Changes to a minibinder against a PepSY domain-containing protein

The target was a PepSY domain-containing protein from Pseudomonadota.

Target sequence: MTIHKNLSMVMLTAALLASRAALADAPGADWITNQQAIQKLTEQGYANAYLKADDGHWEGEATKNGHIYELHVDPHSGAITKSERKH

Starting binder sequence: SILEEVKIVIDGVTFTVAIARDGDEIVLFINSNEQGVTEEQAEKVIREAKRIVVERFPEDVREARRNVVRMNVNGRGIEEEQPIQALIEEIQ

The predicted pose of the binder on its target:
């Protein structure tokens, strides 16, 4: 359930309301970028990565040695904090 | 497992496409380092990737239950899922 109930009369520019509604899984302003995180994965031999902001980190999947991996990348250091082979 | 990796060019934009089978899923990984990929370009490369998997890997398509697109373009990761029958009907 998305948080649609948080409509407030905050002077209430559409930009402010859109900002609150759009923050679900948005990367933080001080995070490394999506492409920087993908570059970290590439340096470790992963390819075909997709990453989205989720639960406070870059999260997604990539391939390595013919296998698909689930991955977390730390948004500040770029460290790969999870790498689990799917099947 | 990875079934095939190809490059597809749409309107001068190069996409890297990896086609995989992961259990009950066909997975289409689609990536571009270009900025400003349009919705139209994304739709075209997705459709071309779907056409390729149905044409070249029909047995994997028939065995799978779902098709998943995992796209990373414009610095964003995007996921789209459909039942495998919908993939087949879309491409016929």
């Amino acid at each position: 359930m998305t948080i649609h109930k948080n409509l407030s009369m905050v002077m209430l520019t559409a930009a402010l309301l859109a900002s609150r509604a759009a923050l679900a899984d948005a990367p933080g302003a001080d995070w490394i970028t999506n492409q920087q995180a993908i570059q970290k994965l590439t340096e470790q031999g992963y390819a075909n990565a997709y990453l989205k902001a989720d639960d406070g980190h870059w999260e997604g999947e990539a391939t390595k040695n013919g296998h698909i991996y689930e991955l977390h990348v730390d948004p500040h250091s770029g460290a790969i904090t999870k790498s689990e082979r799917k099947h | 497992s990875i079934l095939e990796e190809v490059k597809i060019v749409i309107d001068g934009v190069t996409f890297t496409v990896a086609i995989a089978r992961d259990g009950d899923e066909i997975v289409l990984f689609i990536n571009s380092n270009e900025q400003g990929v349009t919705e139209e370009q994304a739709e075209k490369v997705i459709r071309e990737a779907k056409r390729i998997v149905v044409e070249r890997f029909p047995e994997d398509v028939r065995e799978a239950r779902r098709n998943v697109v995992r796209m990373n373009v414009n610095g964003r990761g995007i996921e789209e899922e459909q039942p495998i029958q919908a993939l087949i009907e879309e491409i016929q």

All structures and effects on binding came from prediction, and none was measured.

The first design combined R66E and N72W, and predicted affinity fell sharply. On binder strand 4, N72 had hydrogen-bonded to target N34 and the L51 backbone, while R66 had no lasting contact. Tryptophan probably could not have reproduced both amide interactions, but no reliable pose emerged to confirm that explanation.

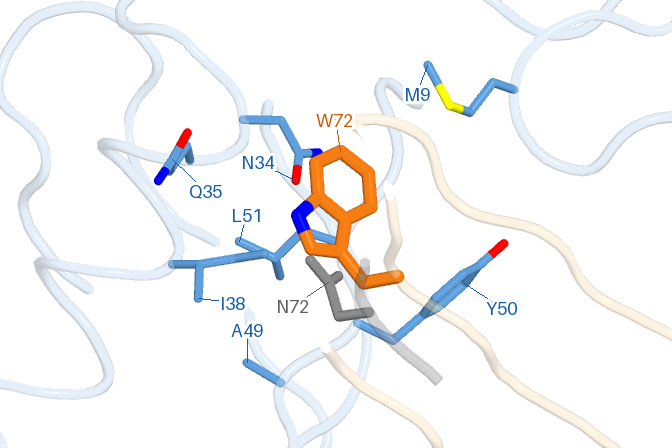
Binder N72W near target N34, Y50 and L51, with the old side chain gray, the new one orange and target residues blue. These views use one predicted model apiece and draw its polar contacts as dashes; a bond that most other predictions lack is treated as absent in the text.

Together, D22N, F29L and N72L were predicted to be very damaging. They removed the charge that paired with target K86, the ring lying against target E61 and I68, and the amide bonded to target N34. The binder could not be placed with confidence, and any of these losses might have mattered.

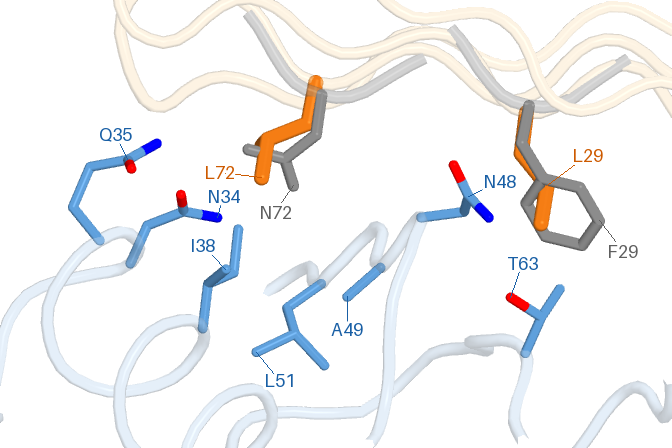
Binder N72L and F29L overlaid on the earlier pose, near target N34, N48 and T63.

With E63G and E80T, predicted affinity was about the same. Binder position 63, in helix 2, made no steady contact, and T80, on strand 5, only grazed target R20. The pose shifted, bringing binder A20 against target I68 but breaking the hydrogen bonds to the target L51 backbone. The starting sequence remained the working design.

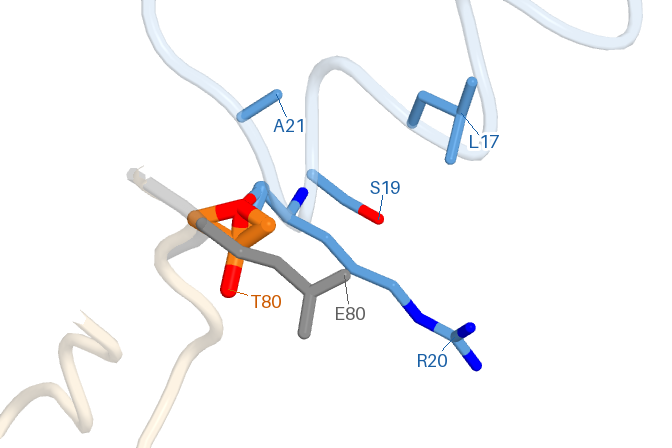
Binder E80T near target R20 and A21, with the old binder overlaid on the new pose.

The pair I2A and R70K raised predicted affinity. On strand 1, alanine gave up the isoleucine's packing against target T63 and G66, and binder L3 now touched T63. On strand 4, lysine kept the arginine's salt bridge to target E61 and its contact with target Y50. Binder N72 also gained a hydrogen bond to the target A49 backbone, though other contacts were lost. Neither change could be credited alone, and both entered the working design.

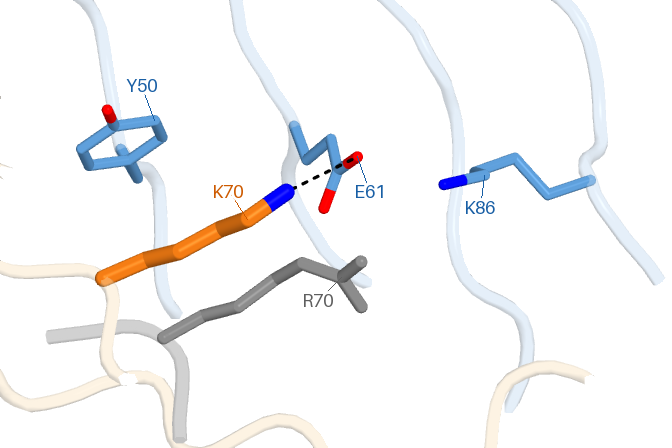
Binder R70K beside target Y50, E61 and K86.

A design carrying A20W, M71I and G77I was far less likely to bind, by the model, and had no dependable pose. Binder A20 had rested against target I68, M71 had brushed target Y50, and G77 had shared a backbone hydrogen bond with target L51. Enlarging the alanine or glycine may have crowded a close approach.

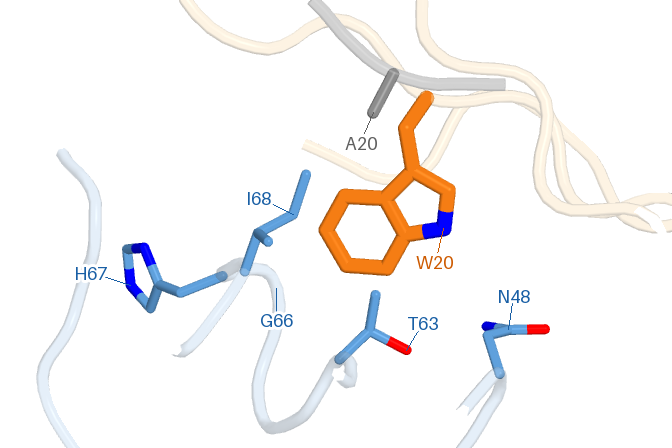
Binder A20W near target T63, G66 and I68.

Next came R66E, N72W and E80T, and predicted affinity rose. In a shifted pose, W72 traded the asparagine's hydrogen bonds for packing against target P27, N34, Y50, K52 and W58, whose rings and aliphatic segments suit a broad indole. Binder T80 met target A21 and binder E39 reached target M9, while E66 made no steady contact. All three changes had appeared earlier without benefit, so their value apparently depended on being combined, or on I2A and R70K. They were carried forward.

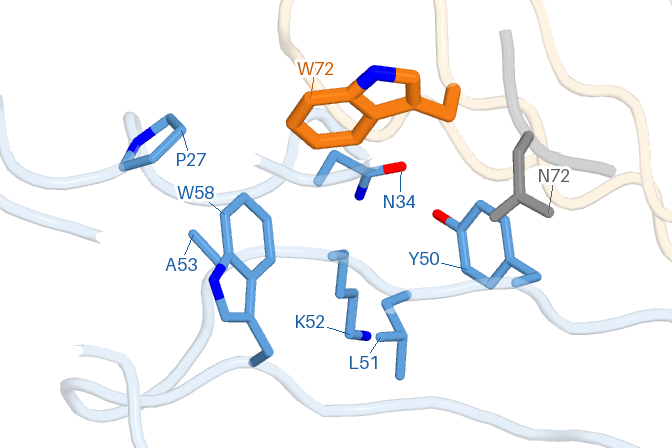
Binder N72W among target P27, N34, Y50, K52 and W58.

On its own, E4L was predicted to be advantageous, and it joined the working design. Neither side chain at this strand 1 position steadily touched the target, and binder N33 lost a hydrogen bond to target Q35, so the contacts did not explain the gain.

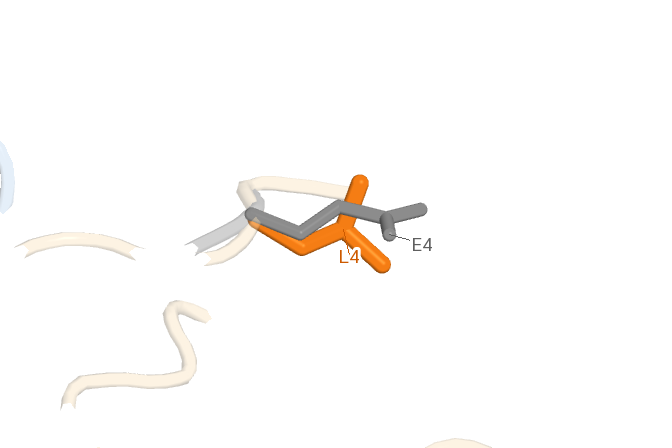
Binder E4L, with no target residue close enough to draw.

Combining A18Y, E39S and E81L gave much lower predicted affinity and an uncertain pose. Binder A18 had sat against target N48, where tyrosine may not have fitted, and serine shortened the helix 1 side chain that reached target M9. Binder E81 had bonded to target R20 backbone to backbone, which leucine could in principle still have done.

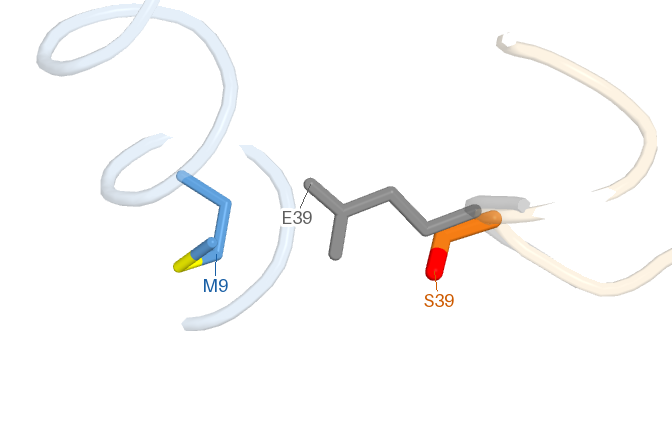
Binder E39S overlaid on the earlier pose, beside target M9.

The single change E39W was predicted to destabilize the complex severely. Aromatic rings often pack well with methionine, yet replacing the glutamate beside target M9 left no reliable pose. The indole may have been too bulky, or the glutamate may have mattered to the binder's own helix.

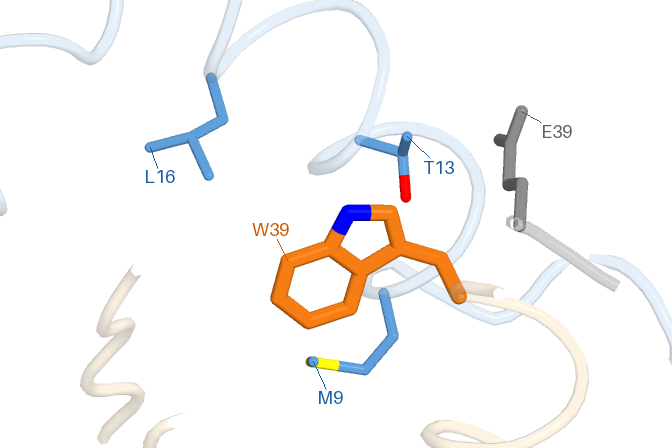
Binder E39W near target M9, T13 and L16.

With N33S, W72H and R76L, predicted affinity fell steeply, and the binder's placement became unclear. Binder N33, in a loop, had touched target Q35. Histidine offered less surface than tryptophan to the patch around target Y50 and W58. On strand 5, R76 had lain along target L23, D25 and A26 and hydrogen-bonded to the target backbone at A24 and D25, which a leucine side chain cannot do.

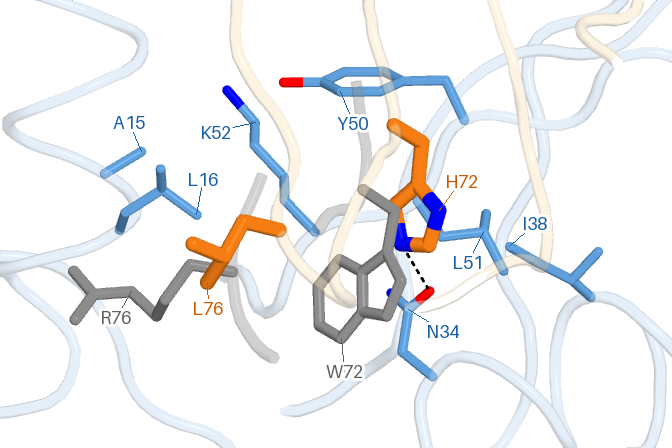
Binder W72H and R76L, with target N34, Y50 and K52.

The changes E39Y, M71W and E79W were predicted to be highly damaging. Binder E79 had formed a salt bridge with target K52 and a hydrogen bond with target Y50, both well suited to a carboxylate. Without a trustworthy pose, its loss could not be separated from the added bulk at binder positions 39 and 71.

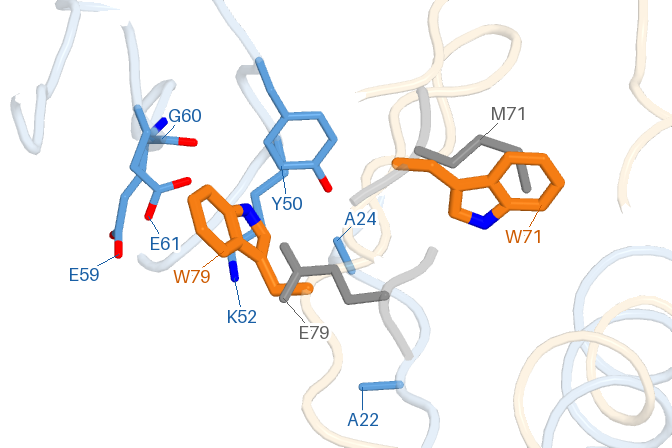
Binder E79W and M71W overlaid on the earlier pose, near target A22, Y50 and K52.

A design with N33L, E79T and Q82N was much less likely to bind, by the model, and found no convincing pose. Threonine lacked the reach and charge to pair with target K52, again suggesting a need for glutamate, although the other changes altered side chains touching target Q35 and S19.

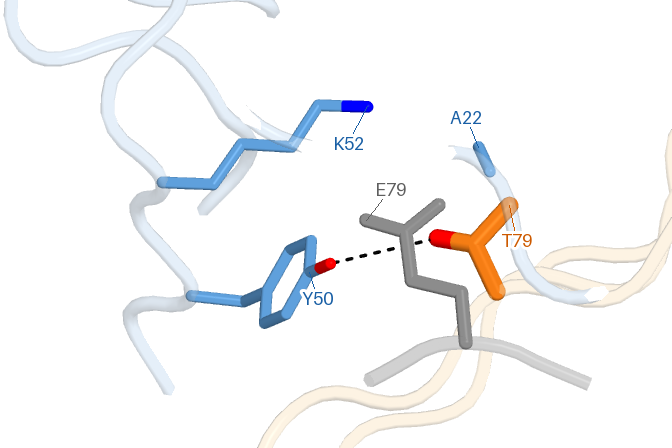
Binder E79T beside target A22, Y50 and K52.

For D22Y with A86E, predicted affinity was far lower, and the pose was unresolved. On strand 2, D22 had made a salt bridge to target K86 and a hydrogen bond to target H87, whereas A86, in helix 3, had only skimmed target L17. Losing the aspartate seemed the likelier cause, though it was not tested alone.

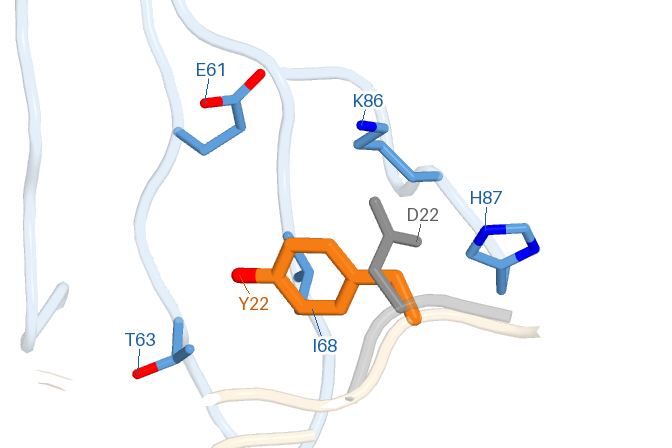
Binder D22Y overlaid on the earlier pose, near target I68, K86 and H87.

The charge reversal K70E was predicted to destabilize the complex greatly. Lysine had paired with target E61 and packed against target Y50, despite lying near the positive target K86. In a different pose, glutamate paired with that K86 and hydrogen-bonded to target H87, but left Y50 and faced the like charge of E61. Complementing target E61 therefore appeared to matter more at this position.

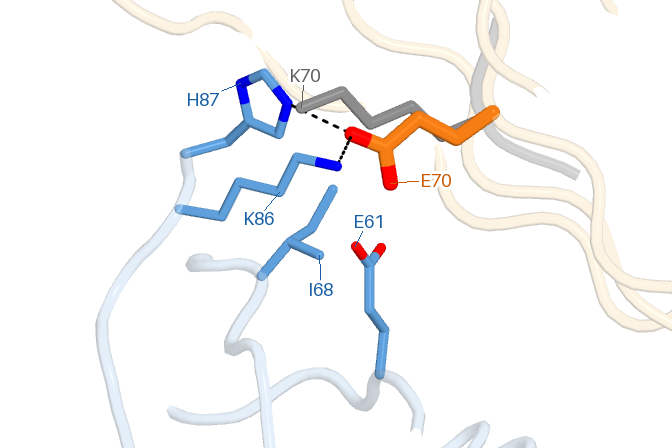
Binder K70E near target E61, K86 and H87, with the old binder overlaid on the new pose.

When R76Y was paired with E79R, predicted affinity fell a long way. Tyrosine replaced the arginine that had bonded to the target backbone at A24 and D25, and R79 put a positive charge where glutamate had paired with target K52. Either could have disturbed strand 5, but the pose was too uncertain to tell.

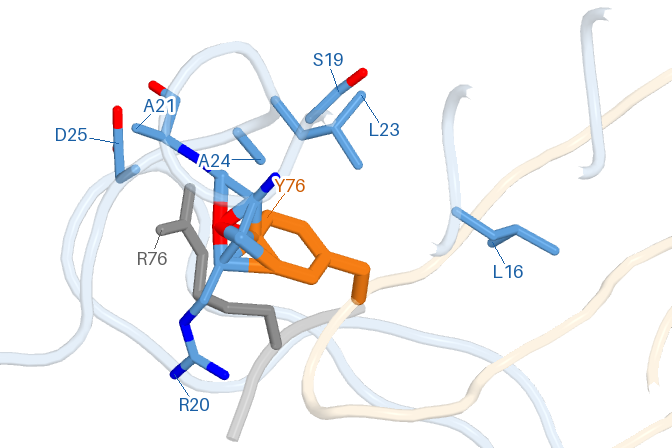
Binder R76Y near target L23, A24 and D25.

Introducing W72N, R76K and P83E lowered predicted affinity by a wide margin. In a shifted pose, asparagine touched only target I38 and Y50, giving up most of the indole's packing. K76 kept the charge but none of the arginine's contacts, hinting that the guanidinium's shape and hydrogen bonding mattered. Binder position 83 lost a slight contact with target A18, and binder G77 lost its backbone bond to target A24.

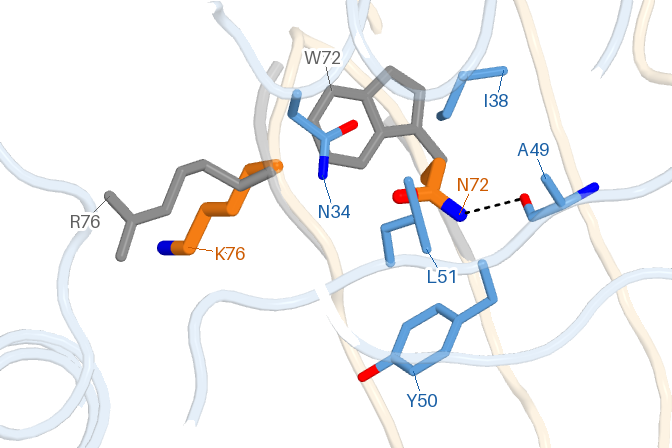
Binder W72N and R76K, with target N34, I38 and Y50 and the old binder overlaid on the new pose.

A design with A2D and E39Y had far lower predicted affinity and no settled pose. Aspartate put a charge where alanine had come to rest against target T63, and tyrosine replaced the glutamate beside target M9. Every design that replaced binder E39 had fared poorly, which cast suspicion on E39Y without clearing A2D.

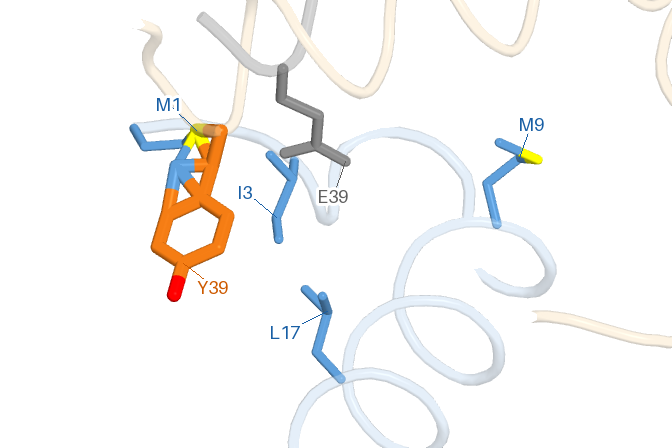
Binder E39Y near target I3, M9 and L17.

The best design overall carried I2A, E4L, R66E, R70K, N72W and E80T. Its predicted affinity was far higher than that of the starting binder, and its interface was modelled with confidence.

Final binder sequence: SALLEVKIVIDGVTFTVAIARDGDEIVLFINSNEQGVTEEQAEKVIREAKRIVVERFPEDVREARENVVKMWVNGRGIETEQPIQALIEEIQ

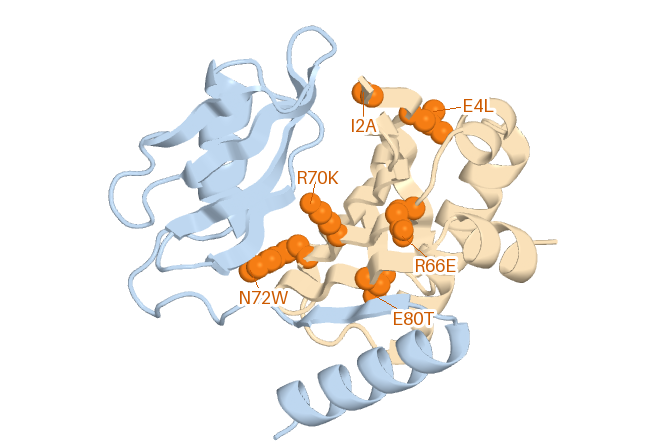
The whole final complex, with the target pale blue, the binder pale orange and the side chains that differ from the start as orange spheres.

The predictions favored an interface built mainly on binder strands 4 and 5. On strand 4, that meant tryptophan at 72 against target P27, Y50, K52 and W58, in company with the other retained changes, and a positive side chain at 70 for target E61. Strand 5 paired its backbone with target R20, A22 and A24, and appeared to need arginine at 76 for the target backbone at A24 and D25, and glutamate at 79 for target Y50 and K52. Elsewhere, the predictions favored aspartate at binder 22 for target K86 and H87, glutamate at 39 beside target M9, and leucine at 4, which made no steady target contact.

The clearest things to avoid were a negative charge at binder 70 and tryptophan at 39, each tested alone. The predictions also disfavored shrinking binder W72, replacing D22, R76 or E79, and adding bulk at A18, A20 or G77, though that advice rested on designs with several changes at once.